Substitutions in an antibody Fv modelled against a tRNA methyltransferase

The target is tRNA (guanine-N(7)-)-methyltransferase from Mesomycoplasma hyopneumoniae: MRLRNIPDALERIQNQNLLVKTPWNIDDSWIIEIGMGKGKMISQLAFDNPNKNFLGVEKYPSAAVKSIKYVKKYNLSNFFILISDAKDLLDQIKGKANTIWLTFPDPWPKNRHYKRRLTYKDFLKIYANLLVKDGILKLKTDNLKFFEFSIESLKENGWKITYQTNDLHNSLVNSSNIKTTYEEKWVNLNYKIHYLEAIFI

The starting binder is an antibody Fv: VH: QVQLVQSGAEVKKPGSSVKVSCKASGGDDDNSYIIWVRQAPGQGLEWMGRINTFNGITNYAQKFQGRVTITADKSTTTAYMELSSLRSEDTAVYYCARRDLPKPPTGPDDWGQGTLVTVSS VL: DIQMTQSPSTLSASVGDRVTITCRASQSISSWLAWYQQKPGKAPKLLIYKASKLASGVPSRFSGSGSGTEFTLTISSLQPDDFATYYCQQLYALPFTFGQGTKLEIK

The two are predicted to dock like this:
């Protein structure tokens, strides 16, 4: 899907006081979604978990600006936006979060693009430095090859997979799953969503 | 340590409004939750609502929805709680409390001294 | 709303006693519970957060335990300064409700 350019998107986010000032301090009350997109899932998580703080990381202001409607709909006092590339996060964020979500990341299906995948070792090192001890990395994807790459990359780079399923919506953990708009569409079309949880050891 | 200083006691008639202020000093940022809690005479604590001073967004207990307005002025580091359509059962001590936004997830640990609001004819 | 029920409502004890106050949630709140001490005419003071973690400056005779729906506050050896009313608060779901309080009185 092509993202429509919204020329004043960054300014609109700033005017809503949602854009964090970097470096931003966090602790184990924080949940990070990398590639938050339009922010439907992280907004629902923030609504359901008012005792925690949520940081949506998005590279493109034109995607992130769409989350303002959820902030207003749900009165989200605990949701914040960081406009950044994932590779730069250690310069942007200080402290350690409880959980990092990777939700439907770009699979980069060509083998020559493997270093761009958000589960490539360079990114896994970043996540390990941003998580508390026993903090959890969570991945949802509809792409089986990317899921298999991610499992191998995690195992090779010091992560223990504590849960995995190739079919989230028919699993025991689905009762706690919050669907994205993208995810709802694919589930209604009978696509399987792959899910894992991992900790760095 | 952040100090929270509240406005003084008030006597109000039923049907009127009250606006209690809560000035913070001693902190170096404006990134916090300011929480309002009340306590009727001889009764327990009752959570009313909060404001995030960074984004200005409020959450209210359903019981007070439509009657309470919580605001914050970053330039003066002061939060306000306004309660409208006052009734005799709104007689209580009103507390503000603060939780630092970037720090560990504790309950509020900086409290104002309380403001007695008496609603009587 | 999550209801928080404390027991007992009033507790009489002597200096040096070990006392235990309980707090029950109407649904699981994991470990998102705080304990407060309040003396007459004063604001509450945070004692315990995340069910078991001692707040800064609080004496080590105070401790907390529990998770899910059942929580306890324990004072291992009661001191004269500890006669007060104690409140639990759940910090799991809005509104962040308090228990009704437990008044700890000198025997």
């Amino acid at each position: 899907m092509r993202l429509r350019n919204i020329p004043d998107a960054l300014e609109r986010i700033q005017n809503q006081n949602l854009l964090v000032k970097t470096p931003w301090n966090i602790d184990d009350s924080w949940i990070i979604e990398i590639g938050m997109g339009k922010g439907k899932m992280i907004s629902q998580l923030a609504f359901d978990n008012p005792n925690k703080n949520f940081l949506g990381v998005e590279k493109y202001p034109s995607a992130a600006v769409k989350s303002i409607k959820y902030v207003k709909k749900y009165n989200l006092s605990n949701f914040f936006i960081l406009i950044s590339d994932a590779k730069d996060l250690l310069d942007q964020i200080k402290g350690k979060a409880n959980t990092i979500w990777l939700t439907f990341p770009d699979p980069w299906p060509k083998n020559r693009h493997y270093k761009r995948r958000l589960t490539y070792k360079d990114f896994l090192k970043i996540y390990a430095n941003l998580l508390v001890k026993d903090g959890i990395l969570k991945l949802k994807t509809d792409n089986l090859k990317f899921f298999e790459f991610s499992i191998e990359s995690l195992k090779e780079n010091g992560w223990k997979i504590t849960y995995q399923t190739n079919d989230l919506h028919n699993s025991l953990v689905n009762s706690s799953n919050i669907k994205t708009t993208y995810e709802e569409k694919w589930v209604n079309l009978n696509y399987k969503i792959h899910y894992l949880e991992a900790i760095f050891i | 340590q952040v100090q929270l200083v509240q406005s003084g006691a008030e006597v109000k008639k039923p049907g009127s409004s009250v606006k209690v202020s809560c000035k913070a000093s001693g902190g170096d940022d404006d990134n916090s939750y300011i929480i309002w809690v009340r306590q009727a005479p001889g009764q327990g604590l009752e959570w009313m609502g909060r404001i995030n001073t960074f984004n200005g967004i409020t959450n209210y207990a359903q019981k007070f929805q439509g009657r309470v307005t919580i605001t914050a002025d970053k330039s003066t580091t002061t939060a306000y709680m306004e309660l409208s359509s006052l009734r005799s059962e709104d007689t209580a001590v009103y507390y503000c409390a603060r939780r630092d936004l970037p720090k560990p997830p504790t309950g509020p640990d900086d409290w104002g001294q309380g403001t007695l609001v008496t609603v009587s004819s | 709303d999550i209801q928080m029920t404390q027991s007992p409502s009033t507790l009489s004890a002597s200096v040096g006693d070990r006392v235990t106050i309980t707090c029950r949630a109407s649904q699981s709140i994991s470990s998102w519970l705080a304990w407060y001490q309040q003396k007459p005419g004063k604001a509450p003071k945070l004692l315990i957060y995340k069910a078991s973690k001692l707040a800064s400056g609080v004496p080590s005779r105070f401790s907390g335990s529990g998770s899910g729906t059942e929580f306890t506050l324990t004072i291992s050896s009661l001191q004269p300064d500890d006669f007060a009313t104690y409140y639990c608060q759940q910090l799991y779901a809005l509104p962040f409700t308090f228990g009704q309080g437990t008044k700890l009185e000198i025997k």

Binder residues are marked HC (heavy chain) or LC (light chain) and numbered sequentially along each chain; unmarked residues belong to the target. The site consists mostly of loops. CDR-H2 lies along Asn75 to Ser77 and reaches a hydrophobic patch formed by Leu19, Trp24 and Phe80. The light chain meets Pro50 to Lys52, while CDR-H3 approaches Asn25 and its neighbours. All structures are computed, and each effect reflects a prediction about the interface rather than a measurement.

Set against the starting design, the HC N59S mutant is predicted to bind far more weakly. HC Asn59, in CDR-H2, hydrogen-bonds to Ser77 and the backbone of Asn75. Serine is probably too short to bridge them, and the mutant cannot be placed reliably on the target.

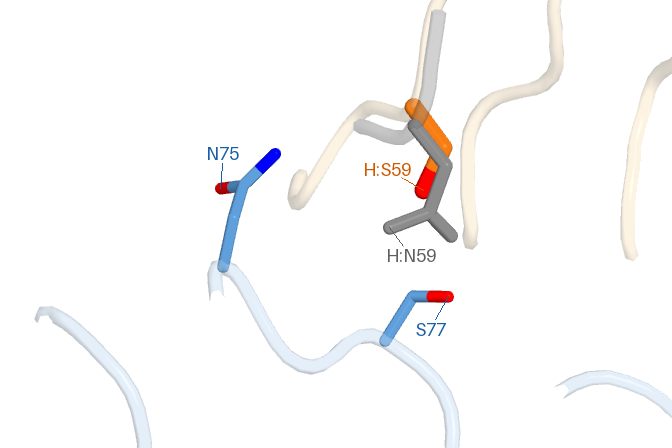
HC N59S beside Asn75 and Ser77, with the old side chain gray, the new one orange and target residues blue. Dashes in these pictures mark polar contacts in a single prediction; the text follows the consensus of the predictions, so the two can differ.

Between HC N31F/N59Y and the starting design, still the current lead, predicted binding strongly favors the lead. HC Asn31, in CDR-H1, only grazes Trp24, while tyrosine replaces the bridging amide of HC Asn59 with a bulky ring. No dependable pose emerges, and either substitution could be responsible.

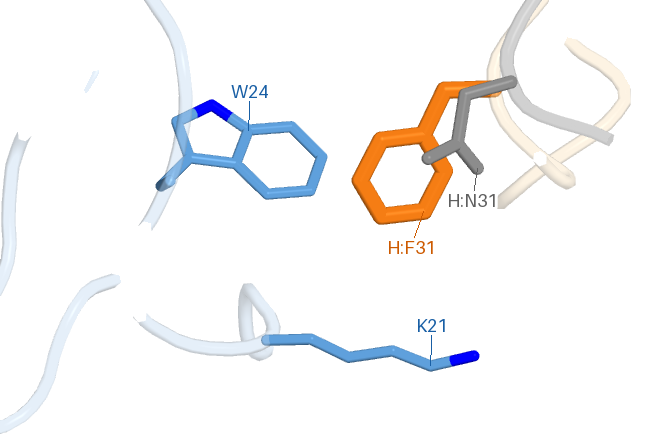
HC N31F near Lys21 and Trp24, with the mutant laid onto the earlier pose.

HC N59L/LC A93Y is predicted to be highly detrimental to binding. Leucine approximates asparagine in size but cannot hydrogen-bond, and it merely brushes Pro50 and Ser77. Nearby, HC Asn55 loses its bond to the Ser77 backbone. In CDR-L3, the faint contact of LC Ala93 with Pro50 gives way to a tyrosine without a stable partner. The weakened polar network is a plausible cause, although the tyrosine may contribute.

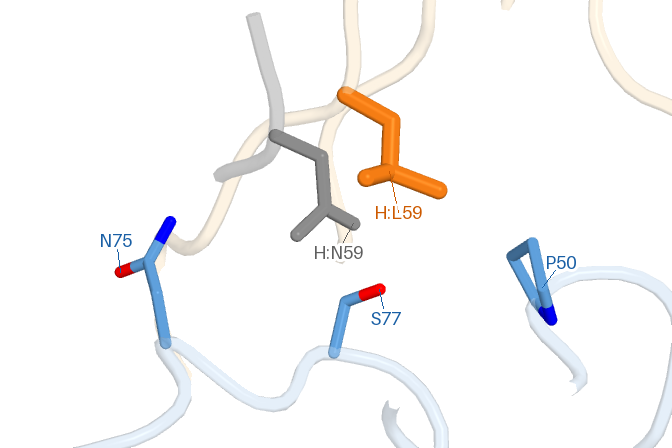
HC N59L with Pro50, Asn75 and Ser77.

With HC F54E/P104H, the modelled complex seems much more loosely bound. HC Phe54 of CDR-H2 rests against Asn17, Leu19, Trp24 and Phe80, a largely nonpolar setting ill suited to a carboxylate. HC Pro104 of CDR-H3 only skims Asp27. The mutant's position is uncertain, and the effects cannot be separated.

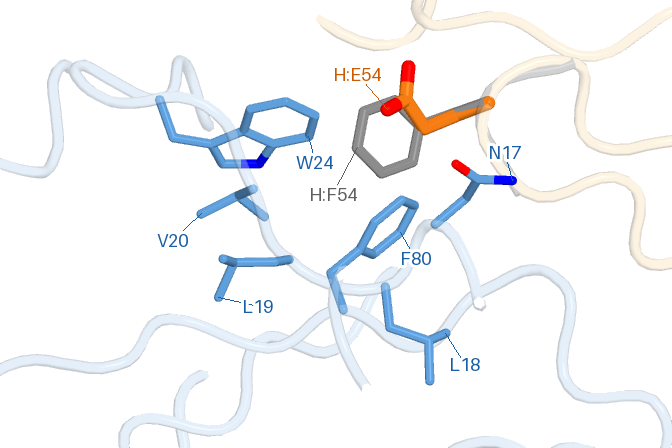
HC F54E among Asn17, Leu19, Trp24 and Phe80, with the mutant laid onto the earlier pose.

In the presence of HC N52V/I57K, predicted binding appears sharply diminished. Within CDR-H2, HC Asn52 hydrogen-bonds to the Ser77 backbone, and HC Ile57 lies against Asn75, Leu76 and Ser77. Valine removes a polar group and lysine puts a charge into a close-fitting contact. Either might explain why no convincing arrangement is found.

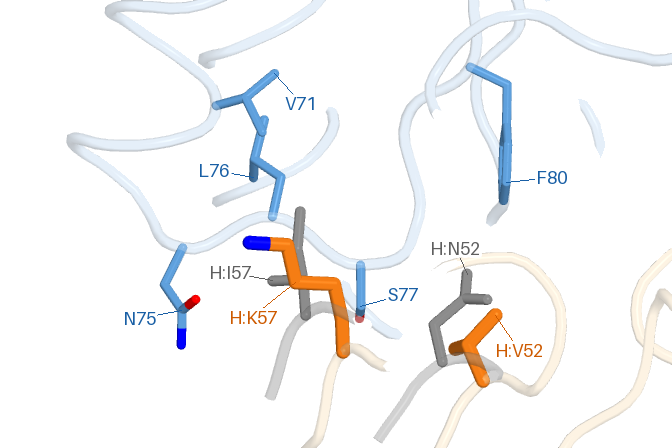
HC N52V/I57K near Asn75, Leu76, Ser77 and Phe80.

For LC W32Y, binding is expected to increase relative to the current lead. LC Trp32, in CDR-L1, leans on Asn51 and Lys52, whereas the smaller tyrosine touches them only lightly. The contacts do not explain the gain. This mutant becomes the current lead.

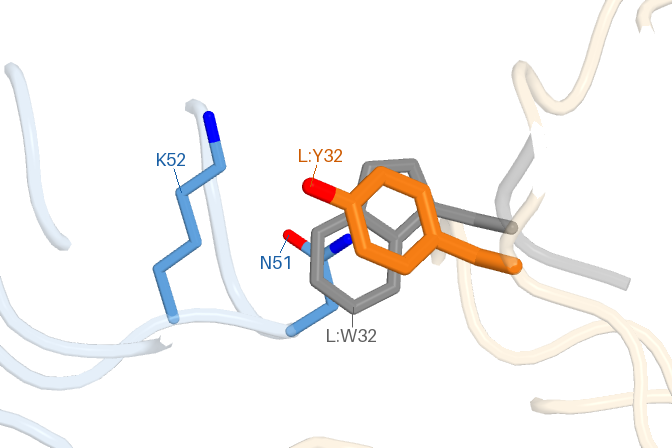
LC W32Y beside Asn51 and Lys52.

The predicted binding of HC N59S/K103N is far inferior to that of the current lead, and its pose is unresolved. HC Lys103, in CDR-H3, has only marginal contact with Asp27 and Ser29. Since HC N59S alone was already damaging, loss of the bridge between Asn75 and Ser77 may suffice as an explanation.

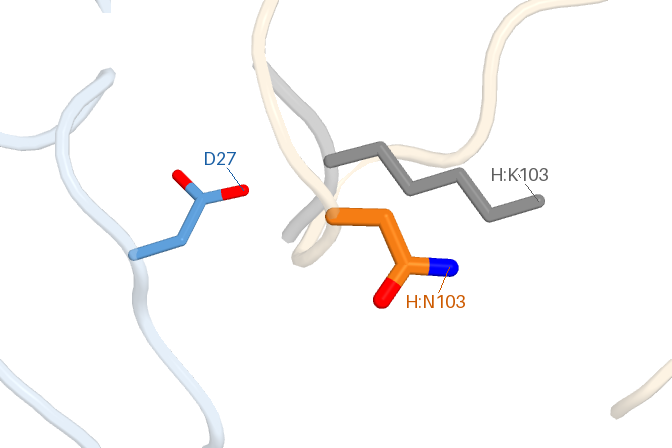
HC K103N near Asp27.

Comparing HC N31L with the current lead gives the lead a large predicted advantage. HC Asn31 now sits against Trp24. Leucine might seem a natural partner for an indole ring, yet the mutant has no trustworthy pose. The contacts offer no clear reason, although this CDR-H1 position may need polarity.

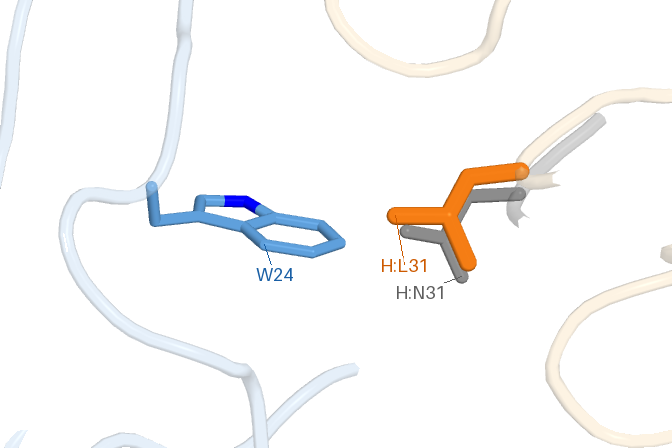
HC N31L beside Trp24.

LC L94P is predicted to be very harmful to binding. LC Leu94, in CDR-L3, makes a nonpolar contact with Pro50. Proline offers less reach and constrains the backbone, which could distort the loop, but the model is too uncertain to show this.

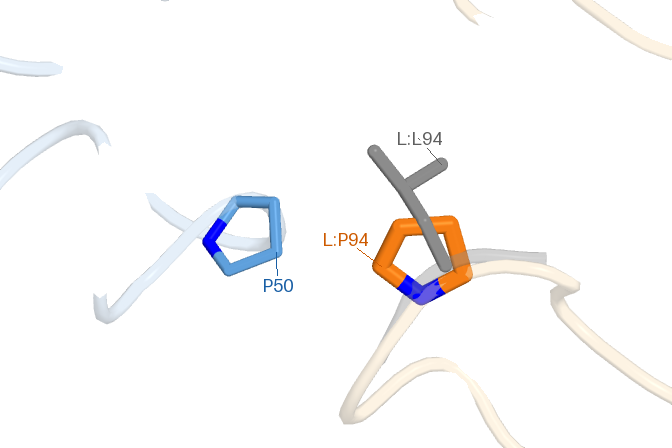
LC L94P beside Pro50.

With HC P104S, the modelled complex seems much more tightly bound. HC Pro104 rested against Asp27, whereas the serine hydrogen-bonds through its backbone to Ser29. Further backbone bonds appear, from HC Pro102 to Ser29 and Trp30 and from HC Lys103 to Asn53. A small residue free of the proline ring probably lets CDR-H3 settle against the target. The substitution is carried into the current lead.

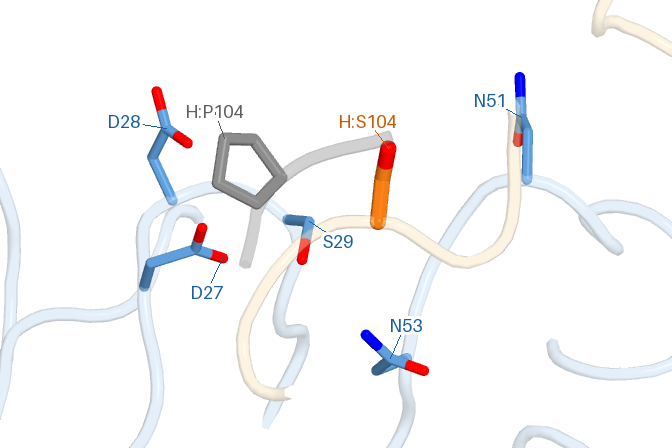
HC P104S with Asp27, Asp28, Ser29, Asn51 and Asn53.

In the presence of HC S104R, predicted binding appears diminished. The backbone bond at this position moves from Ser29 to Asp27, and those of HC Pro102 and HC Lys103 disappear, although LC Tyr32 gains contact with Lys52. Arginine might be expected to suit the acidic loop, but its bulk seems to displace CDR-H3.

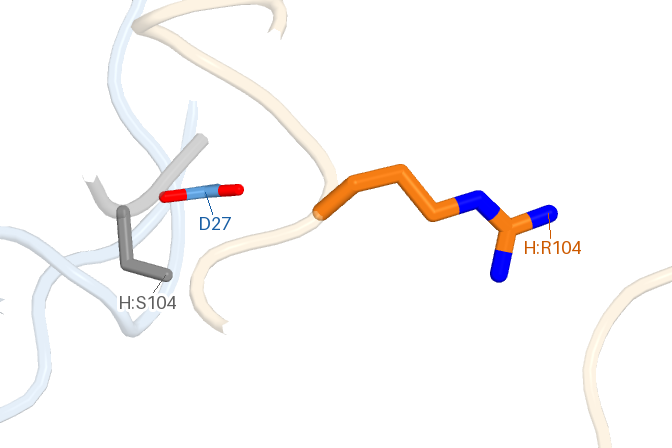
HC S104R near Asp27, with the previous binder laid onto the new pose.

For HC D30S/LC L91H, binding is expected to rise above that of the current lead. HC position 30, in CDR-H1, has no persistent target contact with either side chain. LC His91, in CDR-L3, keeps the backbone bond that leucine made to Asn51. These contacts neither explain the improvement nor assign it to one substitution, and both are carried forward.

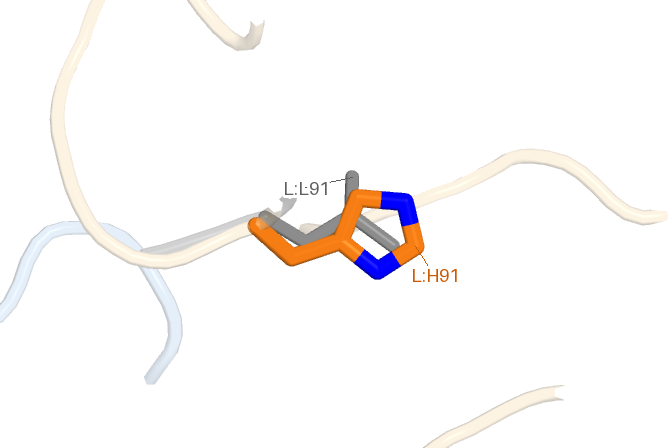
LC L91H, with no target residue close enough to be drawn.

The HC R50N/K103Q mutant is predicted to bind far less well than the current lead. HC Arg50, in CDR-H2, hydrogen-bonds to Ser77 and the Pro50 backbone, and the shorter asparagine holds neither. HC Gln103 loses the backbone bond to Asn53 and only brushes Asp27 and Ser29. HC Thr58 gains a backbone bond to Asn75, but HC Asn59 loses its own bond there, and LC Phe96 leaves Asn51. The disruption is widespread and may stem from either substitution.

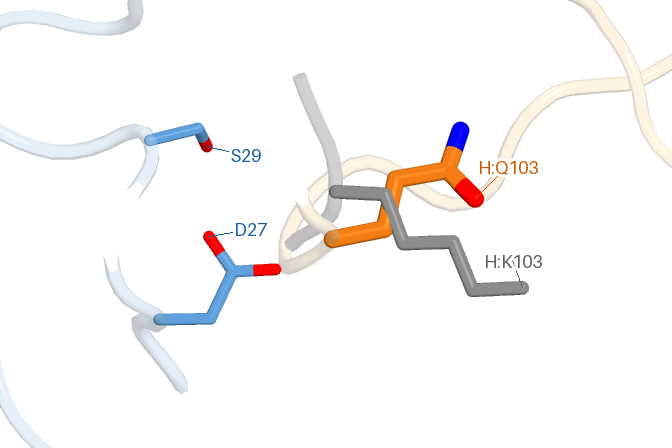
HC K103Q near Asp27 and Ser29.

Between HC Y33F and the current lead, the predicted advantage lies heavily with the lead. HC Tyr33, in CDR-H1, hydrogen-bonds to Asn53. Phenylalanine instead rests against Ser77, and HC Pro102 loses its bond to Ser29. Since only a hydroxyl is removed, that group probably anchors the ring and indirectly steadies CDR-H3.

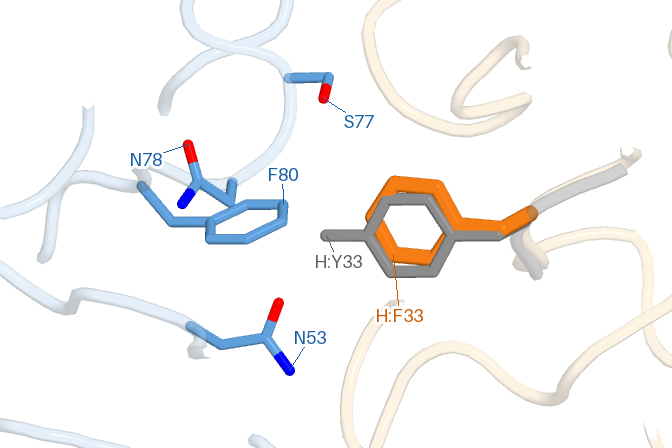
HC Y33F with Asn53, Ser77, Asn78 and Phe80.

HC L101I/P102G is predicted to be detrimental to binding. In CDR-H3, HC Ile101 keeps contact with Phe80, trades Trp24 for Trp30 and adds a backbone bond to Asn53. HC Gly102 bonds to the Asp27 backbone, giving up proline's contact with Asn25 and its bonds to Ser29 and Trp30. Altered branching, added flexibility or both may shift the loop into a poorer arrangement.

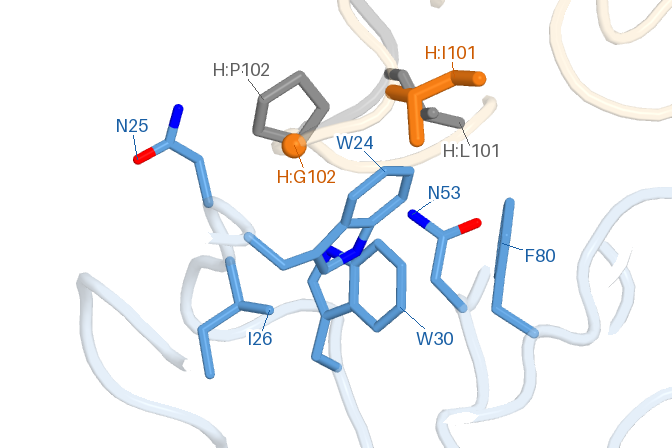
HC L101I/P102G near Trp24, Asn25, Trp30, Asn53 and Phe80.

With HC P105E, the modelled complex seems more loosely bound. HC Pro105, in CDR-H3, fits against Asn51, Lys52 and Asn53, whereas glutamate lies near the like charge of Asp28. HC Ser104 gains a backbone bond to Asp27, but those of HC Pro102 and HC Lys103 are lost. Repulsion and the missing ring probably both unsettle the loop.

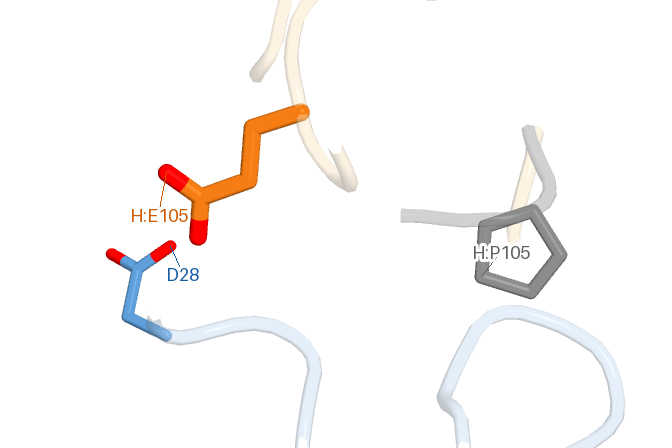
HC P105E near Asp28, with the previous binder laid onto the new pose.

In the presence of HC N52Q/LC F96V, predicted binding appears greatly reduced. Glutamine retains the amide of HC Asn52 but may overshoot the Ser77 backbone. Valine removes the CDR-L3 ring that covers Pro50 and Asn51. No reliable complex is obtained, and neither substitution is tested alone.

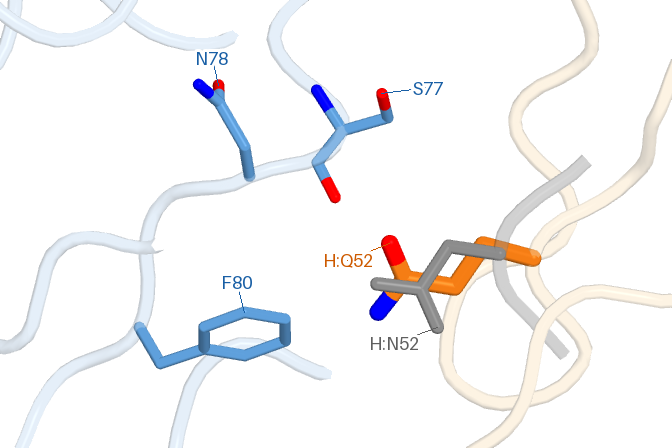
HC N52Q near Ser77, Asn78 and Phe80.

The best design overall carries HC D30S/P104S and LC W32Y/L91H. It has a confidently modelled interface and is predicted to bind far better than the starting Fv: VH: QVQLVQSGAEVKKPGSSVKVSCKASGGDDSNSYIIWVRQAPGQGLEWMGRINTFNGITNYAQKFQGRVTITADKSTTTAYMELSSLRSEDTAVYYCARRDLPKSPTGPDDWGQGTLVTVSS VL: DIQMTQSPSTLSASVGDRVTITCRASQSISSYLAWYQQKPGKAPKLLIYKASKLASGVPSRFSGSGSGTEFTLTISSLQPDDFATYYCQQHYALPFTFGQGTKLEIK

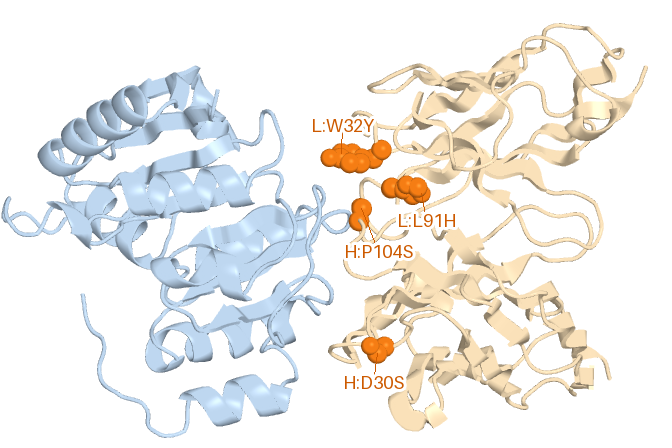
The final complex, with the target pale blue, the binder pale orange and side chains that differ from the start as orange spheres.

For this target, the predictions favor precisely placed polar side chains: HC Arg50, Asn52, Asn55 and Asn59 around Ser77, and the hydroxyl of HC Tyr33 at Asn53. Nonpolar contacts complement them, with HC Phe54 and Leu101 on Trp24 and Phe80, HC Ile57 along Leu76, and LC Leu94 and Phe96 on Pro50. Several of these were changed only in pairs, and HC Asn55 not at all, so their individual importance is inferred. CDR-H3 fares best with a small serine at HC 104 and prolines at HC 102 and 105, an arrangement that lets its backbone bond to Ser29, Trp30 and Asn53. Tyrosine is preferred to tryptophan at LC 32, and HC Ser30 with LC His91 is favored as a pair. The predictions argue against shortening or stripping the polar groups around Ser77, hydrophobic replacements for HC Asn31, proline at LC 94, bulk at HC 104, and negative charge near Asp28 or the hydrophobic patch.